# Substitutions in a minibinder against a Streptomyces oxidoreductase

The target is an NAD(P)-dependent oxidoreductase from Streptomyces.

Target sequence: MATVGAAVRALGPAGPRVIHMGGGAGLLNDGGVRFFDAPGFPEEFKPYAIGQIQALDAYLALDEGVTWTYLSPPPVHFAPGERTGRYRTGLDRPVAGADGQARISYEDYAAALVDEIETPRHLNRRFTVG

Starting binder sequence: PILVIIDFYDEELIREILEELIRRRLNVRIILYDSRSDEAIEIVLEPDGPINVRYLDWRRRRR

Computed backbone of the complex, before any changes:
């Protein structure tokens, strides 16, 4: 939480637009429960996921002149793959494909992140891709 | 100026993001942040300039 504010201050008064590569554990499953809180979330990843969720909470609490976007990957199927340039977007829930699973390659996630930089569509909010 | 914050566990993901930013010739500042160690690296990308890397240690500044 304090780390986000410190990072913005360290970069100076230029009033940055912040794009944050975030985590997927805070996305909601079909029951409206965070994947972090659902049965079966791997215990070894909880400390890391907590930091990512706390960072998102810090952005959501901002009411100042910082413009931010937080991009959550899918909580499970996020791995190296193919750069297709194709992906779907969602807000608070993973975007499931034909097999019922949300997935994206690292390459397409990177493309989605940079697409958002070039053409802002999610100012001051979290979105997800799949 | 655009600030990109990457809260990383995976060097391969970081590489893909950096490659995409470079491919698109973006002028950005990137903070590679490790929440476990509270350490960070600043990378400054300019389309036709050198890549500038700076180690950030804001743990000491919190005191």
């Amino acid at each position: 939480m304090a780390t986000v504010g410190a990072a913005v201050r360290a970069l100076g008064p230029a009033g940055p637009r912040v794009i944050h590569m975030g985590g997927g554990a805070g996305l909601l499953n079909d029951g409206g429960v965070r994947f972090f809180d659902a049965p079966g979330f791997p215990e070894e990843f909880k400390p890391y996921a907590i930091g990512q969720i706390q960072a998102l909470d810090a952005y959501l609490a901002l009411d100042e002149g910082v413009t931010w976007t937080y991009l959550s990957p899918p909580p499970v199927h996020f791995a190296p793959g193919e750069r297709t340039g194709r992906y779907r977007t969602g807000l608070d829930r993973p975007v499931a494909g034909a097999d019922g699973q949300a997935r994206i390659s690292y390459e397409d996630y990177a493309a989605a992140l940079v697409d958002e930089i070039e053409t802002p569509r999610h100012l001051n909010r979290r979105f997800t891709v799949g | 100026p655009i600030l990109v914050i990457i809260d990383f566990y995976d060097e391969e993901l970081i590489r893909e993001i950096l490659e995409e930013l470079i491919r698109r010739r973006l002028n950005v500042r990137i903070i590679l942040y490790d929440s476990r160690s509270d350490e960070a690296i600043e990378i400054v990308l300019e389309p036709d300039g050198p890549i500038n890397v700076r180690y950030l240690d804001w743990r000491r500044r919190r005191r």

All structures and binding effects described here are computed predictions and would need to be confirmed by experiment.

Design 1. Benchmarked against the starting binder, which serves as the reference, the I6F variant ranks about equally for predicted binding. In the binder's first strand, I6 rests against target M21, whereas the larger phenylalanine meets target V4, H20 and G51 in a shifted pose. Nearby, binder I2 gains contacts as L3 loses them. The ring appears to trade one set of interactions for another, and the reference is unchanged.

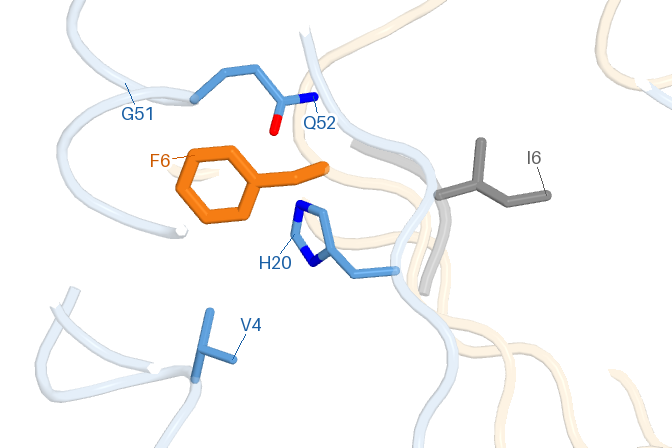
I6F near target V4, H20, G51 and Q52, with the old binder laid onto the new pose, the old side chain gray, the new one orange and target residues blue. Here and below, any dashes link polar atoms that lie close in one sampled model; the text follows the consensus of the predictions, so the two can differ.

Design 2. The E12W and L13W variant is predicted to bind far less avidly than the reference. Both positions lie in the binder's first helix, where E12 touches target P80 and Y106, and L13 touches target M21, F78 and Y106. The tryptophans keep the M21 and Y106 contacts but lose P80 and F78. Adjacent indole rings may be too bulky to settle here, although the penalty cannot be assigned to either alone. Both are discarded.

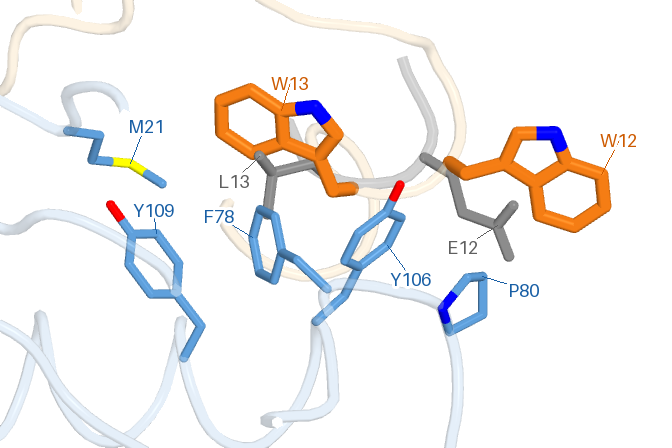
E12W and L13W with target M21, F78, P80, Y106 and Y109.

Design 3. Computed binding strength for the E20I variant seems level with the reference. Binder E20, in the first helix, forms a salt bridge with target R83 and lies against target A110, A111 and V114. Isoleucine gives up the bridge but covers the same nonpolar patch, and its greater hydrophobicity may make up the difference. The reference retains E20.

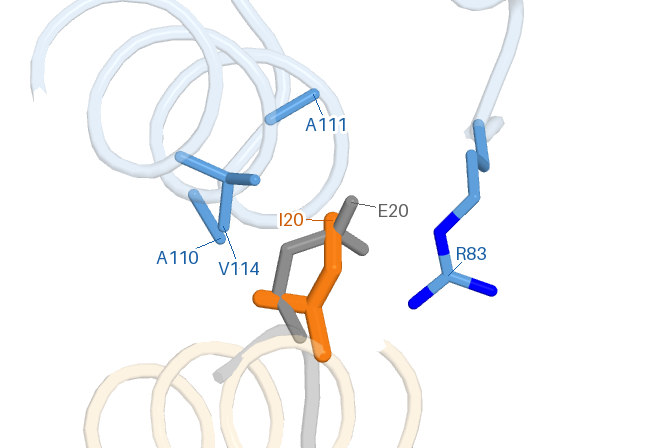
E20I with target R83, A110, A111 and V114.

Design 4. The L21D and E42Q variant is expected to bind less tightly than the reference. Binder L21, in the first helix, contacts target V114, while aspartate finds no lasting partner. Position 42, in the binder's third strand, makes no persistent target contact in either form. The likelier cause is therefore the replacement of a hydrophobic contact by a short, charged group, though the substitutions are not tested separately. Neither is kept.

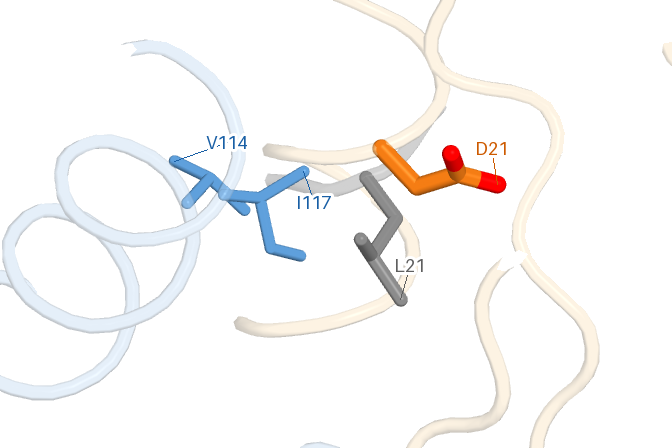
L21D with target V114 and I117.

Design 5. With I17R and D38G, the binder is predicted to hold the target far less firmly. From the first helix, binder I17 fits against target M21, A110 and L113. Arginine keeps M21 and reaches target Y109 but loses the other partners. Position 38, in the third strand, only grazes target T3 before and after. A long, charged side chain on this hydrophobic surface is a plausible liability, but glycine could also loosen the strand. The pair is dropped.

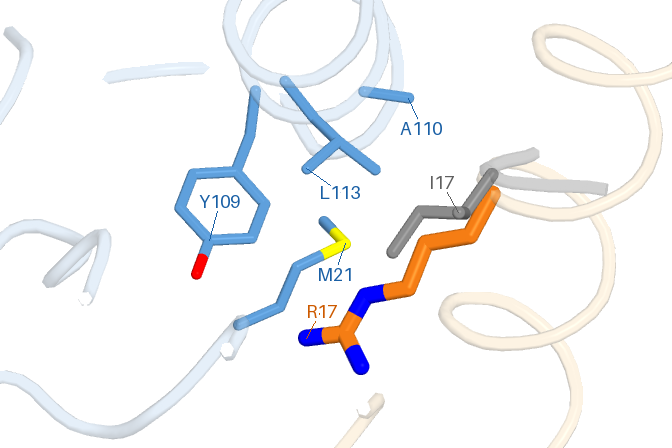
I17R with target M21, Y109, A110 and L113.

Design 6. The E16D and Y33F variant ranks alongside the reference for predicted binding. In the binder's first helix, the shorter aspartate loses contact with target Y106 and stays near the like charge of target E107. In the second strand, phenylalanine lacks the hydroxyl of Y33, and the hydrogen bond to target T3 disappears. Binder Y9 meanwhile gains target F78 and Y106, which may offset these losses. The reference stands.

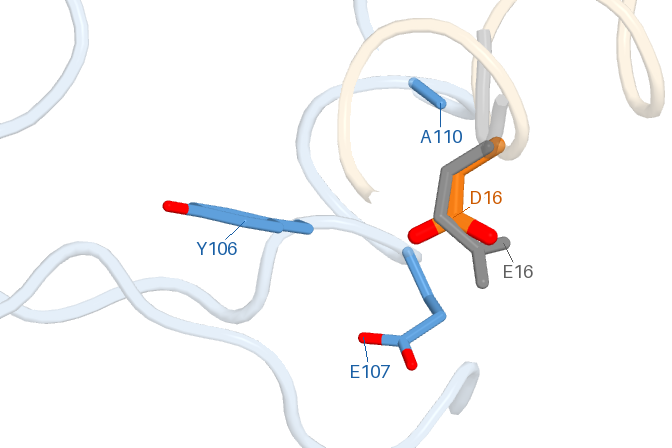
E16D with target Y106, E107 and A110.

Design 7. The Y9F variant is likely, by prediction, to bind about as well as the reference. Binder Y9, in the loop after the first strand, leans on target Y48, whereas phenylalanine has no consistent target contact. Elsewhere, binder D7 gains a hydrogen bond to target H20. The lost contact seems either modest in value or compensated, and Y9 stays.

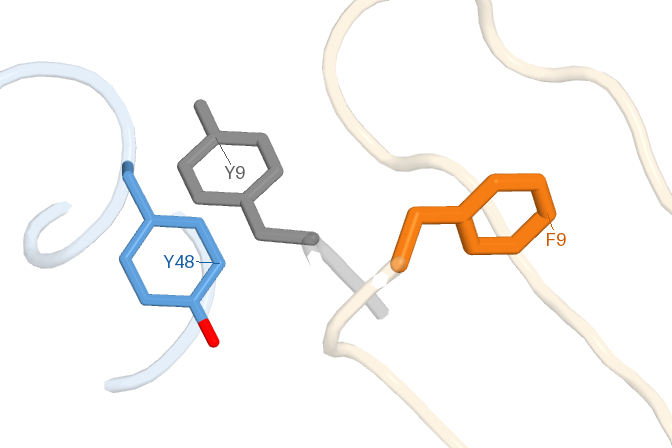
Y9F with target Y48.

Design 8. For the I2M and I17V variant, modelled binding strength seems on a par with the reference. Binder I2, in the first strand, touches target I117, and the flexible methionine also reaches target R17, V18 and I19. Valine at binder position 17 preserves the contacts with target M21, A110 and L113. The longer contact list brings no evident advantage, and neither substitution is carried forward.

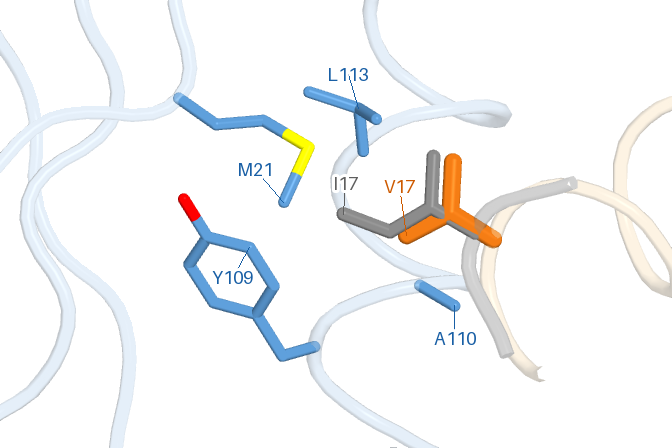
I17V with target M21, Y109, A110 and L113.

Design 9. The P1G and I5L variant is predicted to bind more tightly than the reference. The binder's terminal proline touches target A14, while glycine instead makes a backbone hydrogen bond with target R17. Leucine at binder position 5 repeats what isoleucine does, contacting target V18 and H20 and pairing through its backbone with target I19 and M21. A more flexible terminus may let the pairing between binder and target strands extend, but a better fit of leucine could also contribute. This design, with both substitutions, becomes the reference.

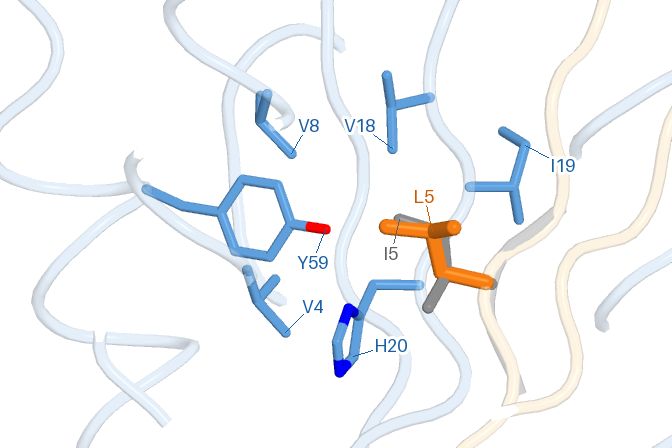
I5L with target V4, V8, V18, I19, H20 and Y59.

Design 10. With V4I, the binder is expected to hold the target about as firmly as the new reference does. In the first strand, binder V4 only brushes target I19, L113 and I117, while the larger isoleucine makes definite contact with target M21 and I117. However, binder D7 and Y9 no longer rest on target Y48. The gains and losses may cancel, and V4 remains.

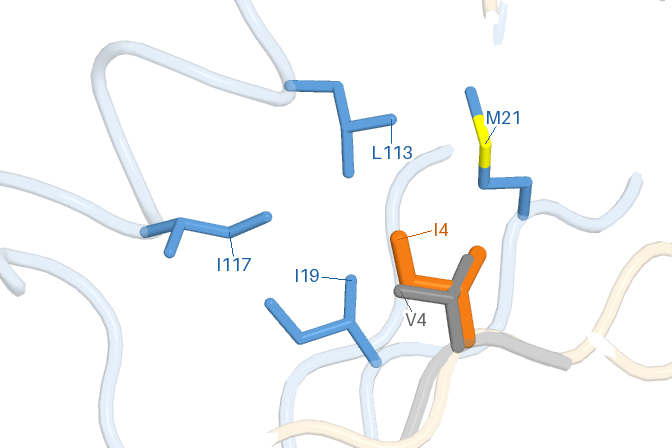
V4I with target I19, M21, L113 and I117.

Design 11. Set against the reference, the L3R variant ranks lower for predicted binding. Arginine preserves this strand position's contact with target P16 and its backbone hydrogen bonds to target R17 and I19, although binder L5 loses target V18. These small changes do not fully explain the result. One possibility is that a charged group is poorly accommodated near the nonpolar target L11 and V18. Leucine is retained.

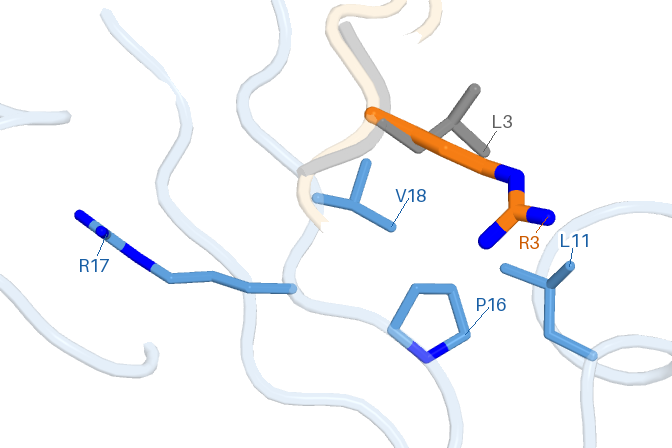
L3R with target L11, P16, R17 and V18.

Design 12. The I17V variant, now made alone, is expected to bind about as avidly as the reference. Shortening this helix side chain preserves contact with target M21 and A110 but loses target L113. Taken with design 5, the result suggests that hydrophobic character matters more here than exact size. The reference keeps I17.

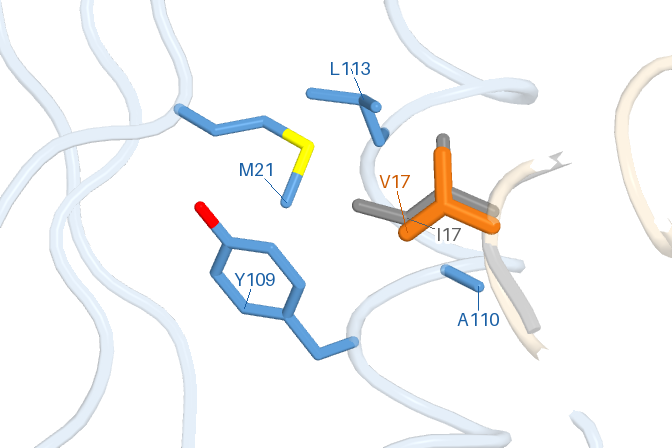
I17V beside target M21, Y109, A110 and L113.

Design 13. Predicted binding strength for the E12M variant appears to match the reference. Methionine lies against target P80 and Y106, just as binder E12 does. These contacts probably depend on the aliphatic stem that both side chains share, with little owed to the carboxylate. The substitution is not adopted.

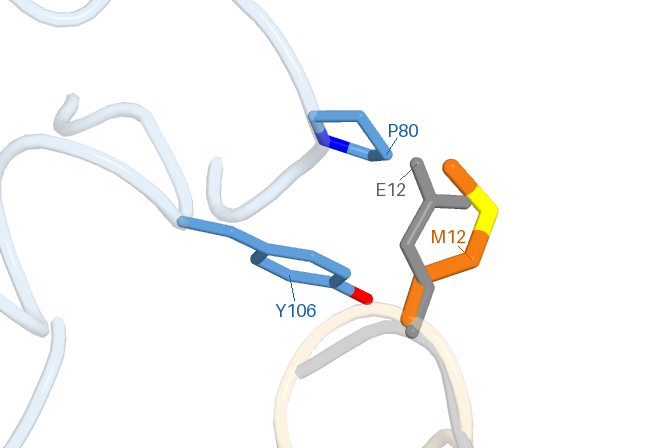
E12M with target P80 and Y106.

Design 14. The I6A and R24Y variant is computed to bind about as tightly as the reference. Alanine in the binder's first strand still touches target M21. In the first helix, binder R24 forms salt bridges with target D115 and E118 but also sits near the positive target R83. Tyrosine removes both attraction and repulsion while keeping contact with target V114, so these effects may roughly balance. Neither substitution is kept.

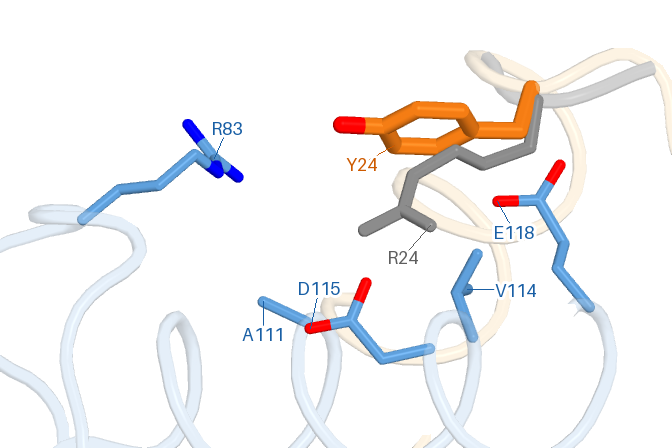
R24Y with target R83, A111, V114, D115 and E118.

Design 15. With L5F, the binder's predicted hold on the target is about as firm as before. Phenylalanine exchanges leucine's contact with target V18 for target A7, while retaining target H20 and the backbone bonds to target I19 and M21. The strand pairing apparently accommodates a larger hydrophobic group without profiting from it. L5 stays in the reference.

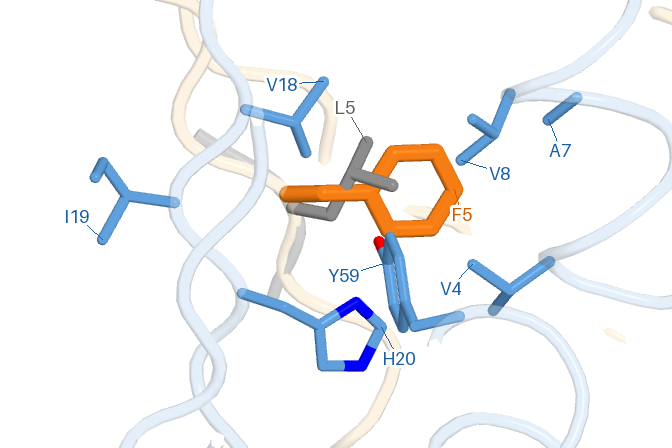
L5F with target V4, A7, V8, V18, I19, H20 and Y59.

Design 16. Compared with the reference, the F8T variant ranks higher for predicted binding. Binder F8, in the loop after the first strand, has no sustained contact with the target. Threonine touches target M21 and hydrogen-bonds to target Y48, while neighbouring binder D7 gains a hydrogen bond to target H20. A small side chain with both a methyl and a hydroxyl seems suited to this mixed surface, even though binder I6 loses its M21 contact. F8T joins P1G and I5L in the reference.

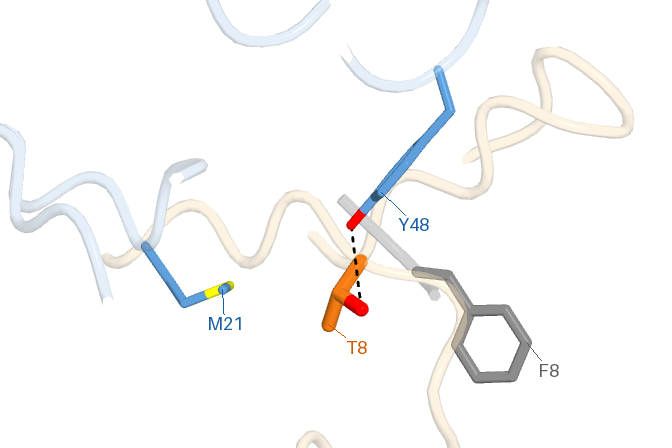
F8T with target M21 and Y48.

Design 17. The E12R variant is predicted to bind about as well as the updated reference. Arginine keeps the contacts of binder E12 with target P80 and Y106 despite the reversal of charge. Together with E12M, this suggests that the site accepts long, flexible side chains with little regard to charge. E12 is retained.

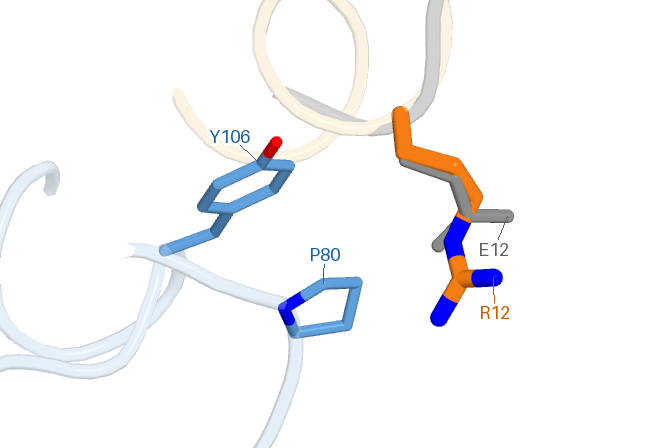
E12R with target P80 and Y106.

Design 18. For the D7S and S35P variant, computed binding strength seems level with the reference. In the loop after the binder's first strand, serine keeps D7's backbone hydrogen bonds to target Y48 and Q52 but loses its interactions with target H20 and M21. Binder T8 also loses its hydrogen bond to Y48. In another binder loop, proline settles against Y48, which S35 scarcely reaches, and may compensate. Neither substitution is carried forward.

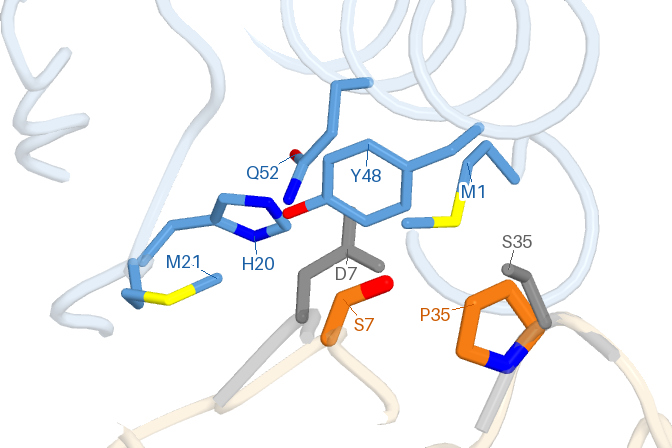
D7S and S35P with target M1, H20, M21, Y48 and Q52.

The best binder overall is design 16, which carries P1G, I5L and F8T. It is predicted to bind better than the starting sequence, and its interface is modelled with confidence.

Final binder sequence: GILVLIDTYDEELIREILEELIRRRLNVRIILYDSRSDEAIEIVLEPDGPINVRYLDWRRRRR

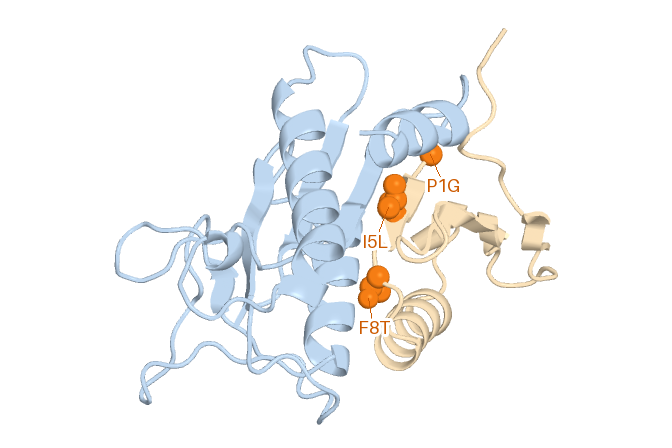
The final complex, with the target pale blue, the binder pale orange and the side chains that differ from the start shown as orange spheres.

The predictions favor a binder that pairs a strand with target R17 to M21, using the backbone of binder positions 1, 3, 5 and 7. Leucine is preferred to arginine at position 3, and position 5 suits a hydrophobic residue. Glycine at position 1 with leucine at 5 is favored as a pair. In the following loop, threonine at position 8, which engages target M21 and Y48, is preferred to phenylalanine.

The predictions also favor a helix with a nonpolar face: leucine at binder position 13 against target M21, F78 and Y106, isoleucine or valine at 17 against target M21 and A110, and leucine at 21 against target V114. Charge at 17 or 21 and paired tryptophans at 12 and 13 are best avoided, although each was tested only in a double substitution. The helix margins are more permissive. Position 12 accepts glutamate, methionine or arginine, and designs lacking the salt bridges at 20 or 24 show no clear predicted cost. Added bulk at strand positions 4, 5 and 6 changes the contacts without improving predicted binding.